# Reading an antibody interface with a tetratricopeptide repeat protein

The starting design is an antibody Fv that sits against helices and connecting loops of its target, a tetratricopeptide repeat protein from the PVC group.

Target sequence: MTPAELKQSALKDARPPAGLGEAALALWYLKKGDWDKSHAIAQDLHDAHGAWIHGLLHLIEGDLSNARYWFAEAGRPPVKPAQAEALWDEIATVVLA

Starting design: VH: EVQLLESGPGLVKPSQTLSLTCTVSGGSVSDSKYRWSWIRQHPGKGLEWIGYIYKSDSTYYNPSLKSRVAMSVDTSKNQFSLTLSSVTAADTAVYYCARALRRYKGRLIWGQGTLVTVSS VL: DIQMTQSPSSLSASVGDRVTIACRASQSIFGFLNWYQQKPGKAPKLLIYAASKLESGVPSRFSGSGSGTDFTLTISSVRPEDFATYFCQQGFIFPLTFGQGTKVDIK

Co-folded model of the target and the binder:
């Protein structure tokens, strides 16, 4: 599954595709606009991908200090809120590779 | 059940400062899940978001109004307030206070609204 | 700022009609889109949040869809109490912005 296919699924489908890894599932719910479900999955991952998605979630909600903390935990540079769409694409590319 | 009620003068003269207070019941202005917002609706026009106050001291104001807007919280009265300085007829609107869920930025619970007319 | 554009600005419908209102964002807002109903002299009332999630107590004839820039509110079979003005609102980036509204009138 490509990042474009994951994005299109979030646009069109009521349920996530079967067989997604948990990081991809968190990204699907985030693209769908379900912040709470995305956050629950990301915080339970306990790895660098989870931390990166966690940072994106806090960036979107506007908690910038917490977003910076989680980007650092992921070993990733901070981004501005206006860059959230590009960051989603970047994370999806890495997670789905 | 949270309820919000706007109060303040309905008529303000041009160049003066508009002041409004929102009284919150059934919840706390200090609750970290929520941002406390003001929105206005111009006659025959759409809605304009004015800004928020969060945790009594963190504010964000719409850039279109930023130089004229201030917000504050009175935790002892469970109220938050808006001032808008140097008003003109263009500031005539129904003013709503609202509770916004922080994580979805907007999912709003609205007060009844109060009409403020700016007129000589 | 993110511009929100609704279409149409107004429409007429008969009771029982399917009504569809479009909302377009000037840039991606993911699924962070809310829909409100406003009746004359009243405050807006939340119908849909997160593009497609129904607020508690809202009838199931209301539904929302979309993600990214293009969103739709649908009333599957309009009732007399649904004649109102509808607003979309992006909840993604401050300042929060609203569509200009769509007035739904009885035909």
């Amino acid at each position: 599954m490509t990042p474009a296919e994951l994005k299109q699924s979030a646009l069109k489908d009521a349920r996530p595709p079967a067989g997604l890894g948990e990081a991809a599932l968190a990204l699907w719910y985030l693209k769908k606009g379900d912040w709470d479900k995305s956050h629950a999955i990301a915080q339970d991952l306990h790895d660098a991908h989870g931390a990166w998605i966690h940072g994106l979630l806090h960036l979107i909600e506007g908690d910038l200090s917490n977003a910076r903390y989680w980007f650092a935990e992921a070993g990733r540079p901070p981004v501005k809120p206006a860059q959230a769409e590009a960051l989603w694409d970047e994370i999806a590319t890495v997670v789905l590779a | 059940e949270v309820q919000l009620l706007e109060s303040g003068p309905g008529l303000v003269k041009p160049s003066q400062t508009l002041s409004l207070t929102c009284t919150v019941s059934g919840g706390s202005v200090s609750d970290s899940k929520y941002r406390w917002s003001w929105i206005r609706q111009h006659p025959g026009k759409g809605l304009e978001w004015i800004g928020y106050i969060y945790k009594s001291d963190s504010t964000y104001y719409n850039p279109s109004l930023k130089s004229r807007v201030a917000m504050s919280v009175d935790t002892s009265k469970n109220q938050f307030s808006l001032t808008l300085s140097s008003v003109t007829a263009a500031d005539t609107a129904v003013y709503y206070c609202a509770r916004a869920l922080r994580r979805y930025k907007g999912r709003l619970i609205w007060g009844q609204g109060t009409l403020v007319t700016v007129s000589s | 700022d993110i511009q929100m554009t609704q279409s149409p600005s107004s429409l007429s419908a008969s009771v029982g009609d399917r009504v569809t209102i479009a909302c377009r964002a000037s840039q991606s807002i993911f699924g962070f889109l809310n829909w409100y109903q406003q009746k004359p002299g009243k405050a807006p009332k939340l119908l849909i949040y997160a593009a497609s999630k129904l607020e508690s107590g809202v009838p199931s004839r209301f539904s929302g869809s979309g993600s990214g820039t293009d969103f739709t509110l649908t009333i599957s079979s309009v009732r007399p109490e649904d004649f109102a003005t509808y607003f979309c609102q992006q909840g993604f980036i401050f300042p929060l912005t609203f569509g200009q509204g769509t007035k739904v009138d009885i035909k």

All structures and outcomes here are model predictions, and experiments might show something different. Numbering is sequential along each chain; antibody residues carry VH or VL, and the rest are the target's.

VL Phe30, VL Phe32 and VL Phe92 gather around target Ile60, while VL Lys53 pairs with Asp34. On the heavy chain, basic side chains face the acidic Glu61 and Asp63, and VH Tyr104 lies against Trp35 and Asp36. Each candidate is compared with its parent, the best design so far.

## 1. VH Arg102 to His

VH Arg102, in CDR-H3, forms salt bridges with Glu61 and Asp63. If the binder takes on histidine here, its predicted engagement with the target is severely impaired. The candidate has no reliable pose, so contacts cannot tell us whether ring shape or lost charge is responsible. Arginine stays.

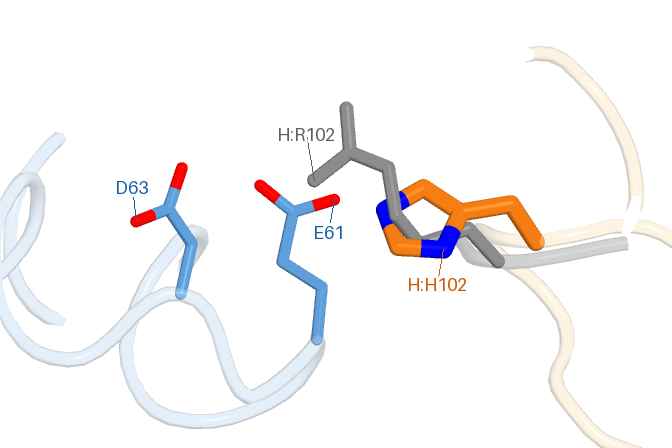
VH Arg102 to His, with the old side chain gray, the new one orange, and target Glu61 and Asp63 blue. Here and below, any dashes link polar atoms that lie close in one sampled model; the discussion ignores those that don't recur across predictions.

## 2. VL Gly31 to Asp

VL Gly31, in CDR-L1, makes a backbone-to-backbone hydrogen bond with Lys31. Summed up briefly, the prediction for aspartate is far worse. No dependable pose emerges, and glycine is kept. Where two backbones approach this closely, there may be little room for a charged side chain.

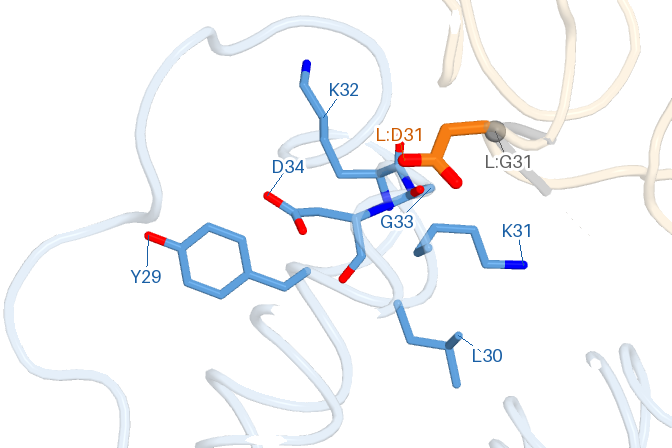
VL Gly31 to Asp, overlaid on the parent's pose beside target Tyr29 through Asp34.

## 3. VL Ala50 to Val

VL Ala50, in CDR-L2, just brushes Lys32 and Gly33. With valine, modelled binding comes out weaker than for the parent. Valine grazes only Gly33, so its branched bulk may be awkward here while adding no useful packing. Alanine remains.

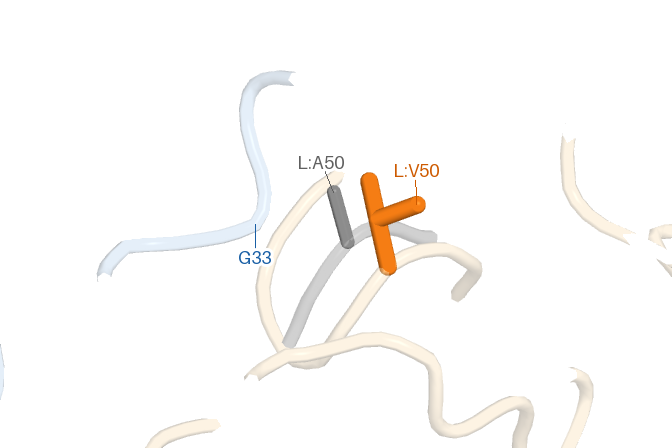
VL Ala50 to Val beside target Gly33.

## 4. VL Phe30 to Trp

VL Phe30, in CDR-L1, nestles among Leu30, Lys31, Ile60, Ala84, Glu85 and Trp88. Computationally, the candidate carrying tryptophan binds more favorably than the parent, and replaces it.

The indole keeps those neighbors, reaches Leu56 and hydrogen-bonds to Glu85. Its larger surface and ring NH plausibly outweigh two losses elsewhere: the bond from framework VL Ser67 to the Lys31 backbone, and the packing of VL Phe92 against Ala84.

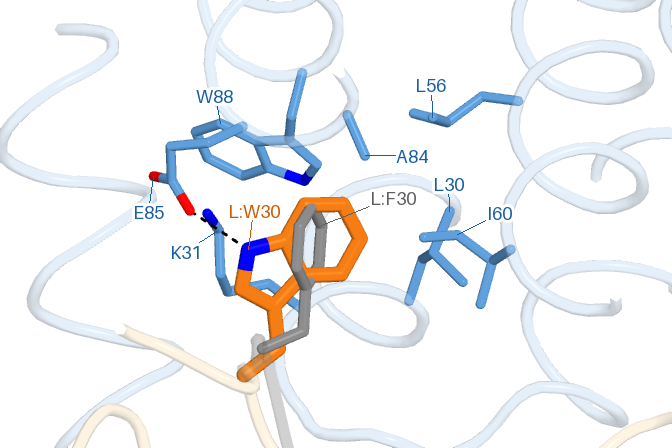
VL Phe30 to Trp among target Leu30, Lys31, Leu56, Ile60, Ala84, Glu85 and Trp88.

## 5. VL Phe32 to Tyr

VL Phe32, also in CDR-L1, rests against Leu30, Gly33, Trp35 and Ile60. Adding a hydroxyl seems not to matter for predicted binding. Tyrosine hydrogen-bonds to the Leu30 backbone but packs against only Gly33 and Ile60, so the gain and losses may cancel. The parent stands.

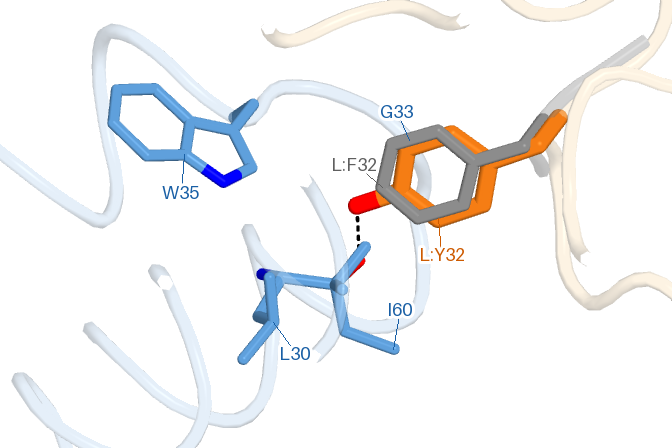
VL Phe32 to Tyr with target Leu30, Gly33, Trp35 and Ile60.

## 6. VH Lys105 to Gln

VH Lys105, in CDR-H3, hydrogen-bonds to the Ile60 backbone and lies along Glu61. If the binder takes on glutamine, its engagement is expected to be impaired. Both contacts survive, so they do not explain the drop. A positive charge may simply suit this acidic neighborhood, and lysine is retained.

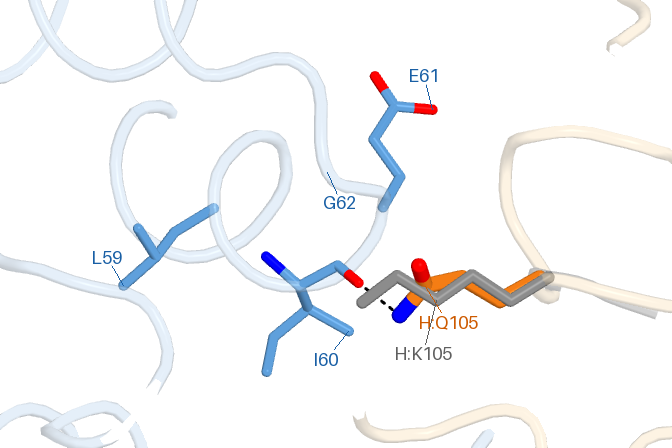
VH Lys105 to Gln beside target Leu59, Ile60, Glu61 and Gly62.

## 7. VL Ile93 to Leu

VL Ile93, in CDR-L3, makes only glancing contact with Pro81 and Ala82. In a word, the prediction for leucine is better. It settles against Pro81, probably because moving the branch point outward lets the same hydrophobic bulk meet the proline ring. This candidate becomes the parent.

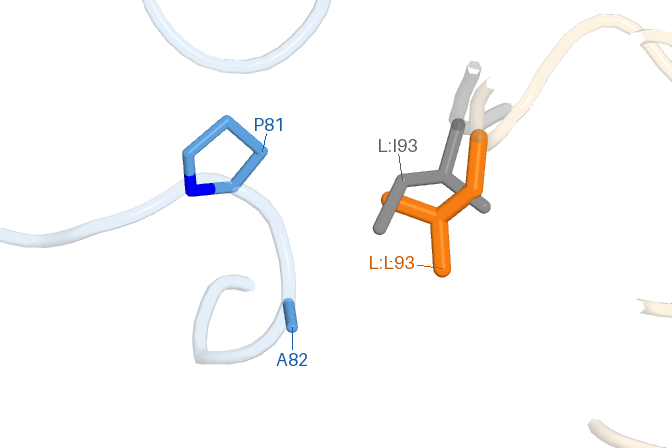
VL Ile93 to Leu near target Pro81 and Ala82.

## 8. VL Phe32 to Ile

In the current parent, VL Phe32 touches Leu30, Gly33 and Ile60. With isoleucine, computed binding comes out far weaker, and the mutation is dropped.

Only the Ile60 contact remains, and the changes spread. VH Arg35 loses its backbone bonds to Glu61 and Gly62, the Glu61 salt bridge passes from VH Arg102 to VH Arg103, and VL Ser28 gains a bond to Glu85. The flat ring may help seat the whole antibody.

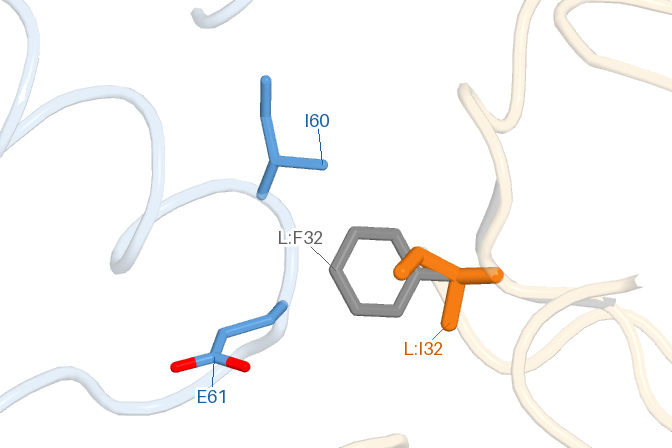
VL Phe32 to Ile near target Ile60 and Glu61, with the parent overlaid on the candidate's pose.

## 9. VH Arg35 to Gly

VH Arg35, in CDR-H1, hydrogen-bonds to the backbones of Glu61 and Gly62. Computationally, the glycine candidate binds less favorably than the parent. Glycine makes no lasting contact, and VH Tyr104 stops packing against Asp36. A new bond from VH Tyr60 to the Gly62 backbone apparently cannot replace the long reach of arginine, which stays.

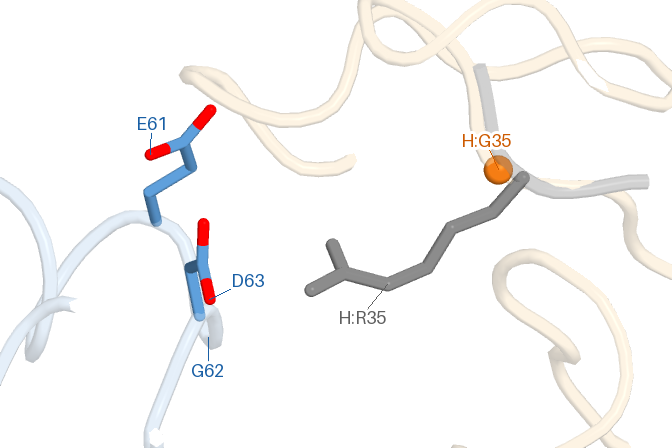
VH Arg35 to Gly with target Glu61, Gly62 and Asp63.

## 10. VL Trp30 to Tyr

VL Trp30 contacts Leu30, Lys31, Ile60, Ala84, Glu85 and Trp88, and hydrogen-bonds to Glu85. Tyrosine seems to hurt predicted binding badly. The candidate cannot be placed with confidence, leaving the cause uncertain. Since phenylalanine also sat here, the hydroxyl at the ring's tip may be hard to bury. Tryptophan is kept.

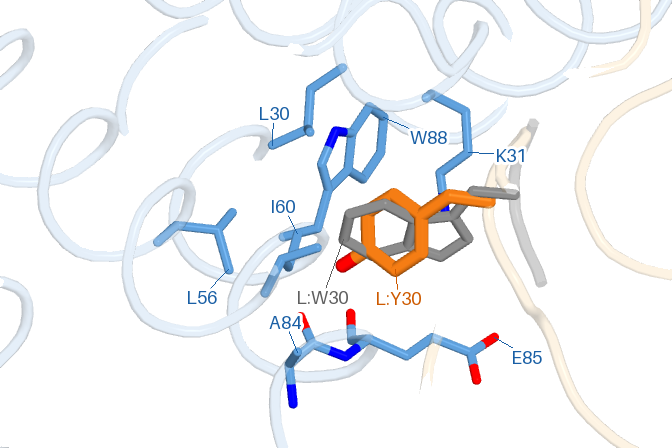
VL Trp30 to Tyr among target Leu30, Lys31, Leu56, Ile60, Ala84, Glu85 and Trp88.

## 11. VH Arg103 to His

In this parent, VH Arg103 of CDR-H3 lies against Trp35 and forms a salt bridge with Asp36. If the binder takes on histidine, its engagement is predicted to be enhanced. Histidine keeps the Trp35 packing and hydrogen-bonds to Asp36. A compact ring may serve both partners with less flexibility to give up. The mutation is carried forward.

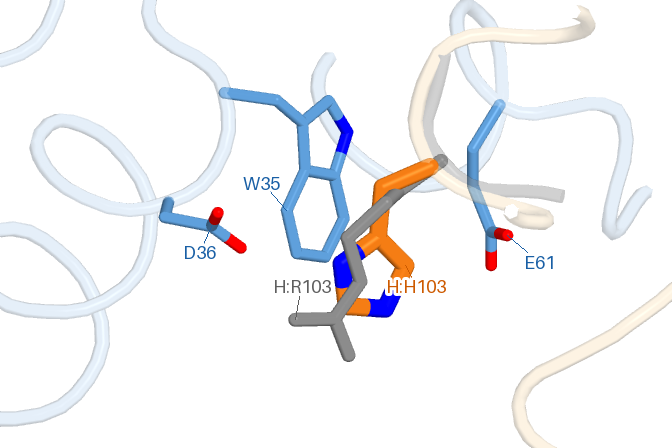
VH Arg103 to His with target Trp35, Asp36 and Glu61.

## 12. VH Arg102 to Asn

VH Arg102 now both packs against Glu61 and forms a salt bridge with it. The one-word prediction for asparagine is neutral, so the parent stands.

Asparagine scarcely reaches Glu61, and VL Ser67 loses a bond to the Leu11 backbone. The salt bridge therefore looks dispensable in this parent. Histidine's earlier result at this position may reflect its shape or the different parent more than lost charge.

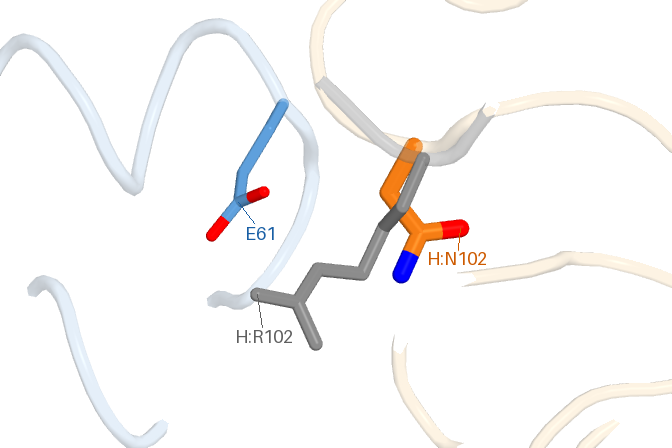
VH Arg102 to Asn beside target Glu61.

## 13. VL Phe32 to Thr

VL Phe32 still spans Leu30, Gly33 and Ile60. With threonine, modelled binding comes out far weaker than for the parent, which is retained.

The small polar side chain only skims Ile60, probably leaving the ring's space unfilled. VH Arg35 and VH Arg102 each lose a contact with Glu61, and VH His103 loses its bond to Asp36. New polar contacts from VL Ser28, VL Lys53 and VL Ser67 apparently do not compensate.

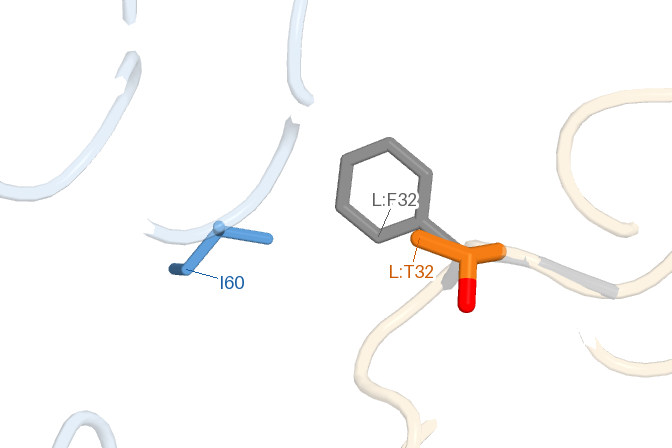
VL Phe32 to Thr near target Ile60, with the parent overlaid on the candidate's pose.

## 14. VL Phe32 to Tyr

This mutation returns in a parent that has gained VL Leu93 and VH His103, with VL Phe32 touching Leu30, Gly33 and Ile60. Computationally, the candidate binds comparably to the parent. Tyrosine keeps all three contacts and adds a bond to the Leu30 backbone, which perhaps only repays the cost of stripping water from the hydroxyl. Phenylalanine stays.

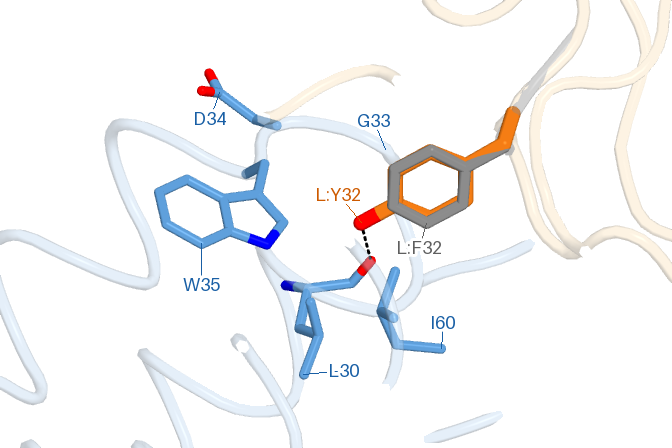
VL Phe32 to Tyr with target Leu30, Gly33, Asp34, Trp35 and Ile60.

## 15. VH Lys105 to Tyr

VH Lys105 still bonds to the Ile60 backbone and leans on Glu61. Tyrosine seems to hurt predicted binding severely, and is not adopted. Yet it packs against Ile60, Glu61 and Gly62 and bonds to all three backbones, so the contacts do not explain the result. As with glutamine, lost charge may matter, perhaps compounded by a rigid ring.

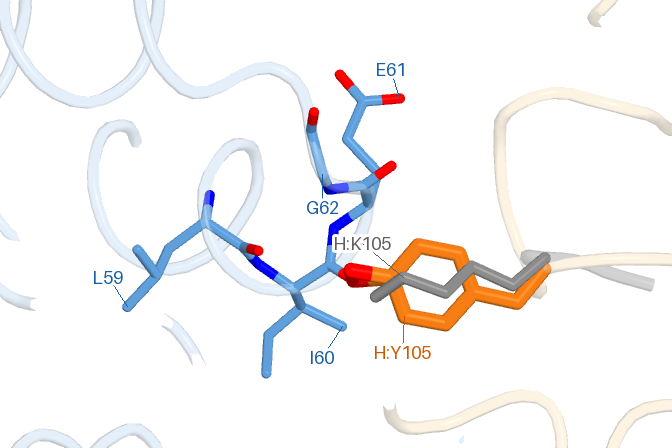
VH Lys105 to Tyr beside target Leu59, Ile60, Glu61 and Gly62.

## The final design and what the target wants

The best design is candidate 11, which combines VL Phe30 to Trp, VL Ile93 to Leu and VH Arg103 to His. It is predicted to bind far better than the start, with a confidently modelled interface.

Final design: VH: EVQLLESGPGLVKPSQTLSLTCTVSGGSVSDSKYRWSWIRQHPGKGLEWIGYIYKSDSTYYNPSLKSRVAMSVDTSKNQFSLTLSSVTAADTAVYYCARALRHYKGRLIWGQGTLVTVSS VL: DIQMTQSPSSLSASVGDRVTIACRASQSIWGFLNWYQQKPGKAPKLLIYAASKLESGVPSRFSGSGSGTDFTLTISSVRPEDFATYFCQQGFLFPLTFGQGTKVDIK

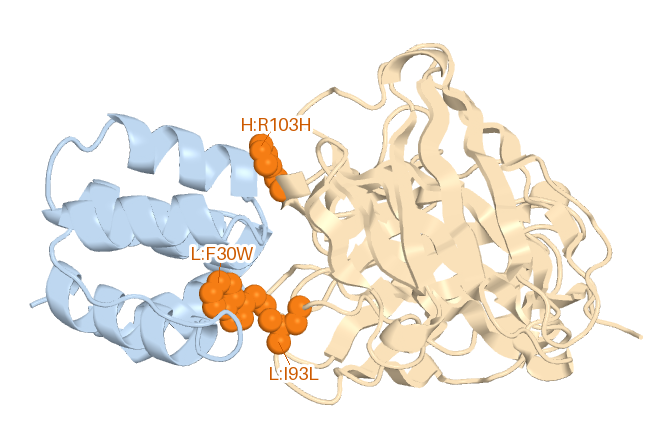
The final complex, with the target pale blue, the binder pale orange and the mutated side chains as orange spheres.

On the light chain, the predictions favor aromatic rings around target Ile60: tryptophan at VL 30, where it also bonds to Glu85, and phenylalanine or tyrosine at VL 32. They prefer leucine at VL 93 against Pro81, and small residues, VL Gly31 and VL Ala50, beside target Lys31 to Gly33.

On the heavy chain, they favor VH Arg35 and VH Lys105 reaching the backbone of Ile60 to Gly62, and histidine at VH 103 against Trp35 and Asp36. VH 102 accepts arginine or, in the final design, asparagine. VH Tyr104, VL Lys53 and VL Phe92 also remain at the interface, though their importance is untested.

The predictions argue against tyrosine at VL 30, aspartate at VL 31, valine at VL 50 and histidine at VH 102. They also disfavor removing the ring at VL 32 or the basic side chains at VH 35 and VH 105, even when new contacts appear in exchange.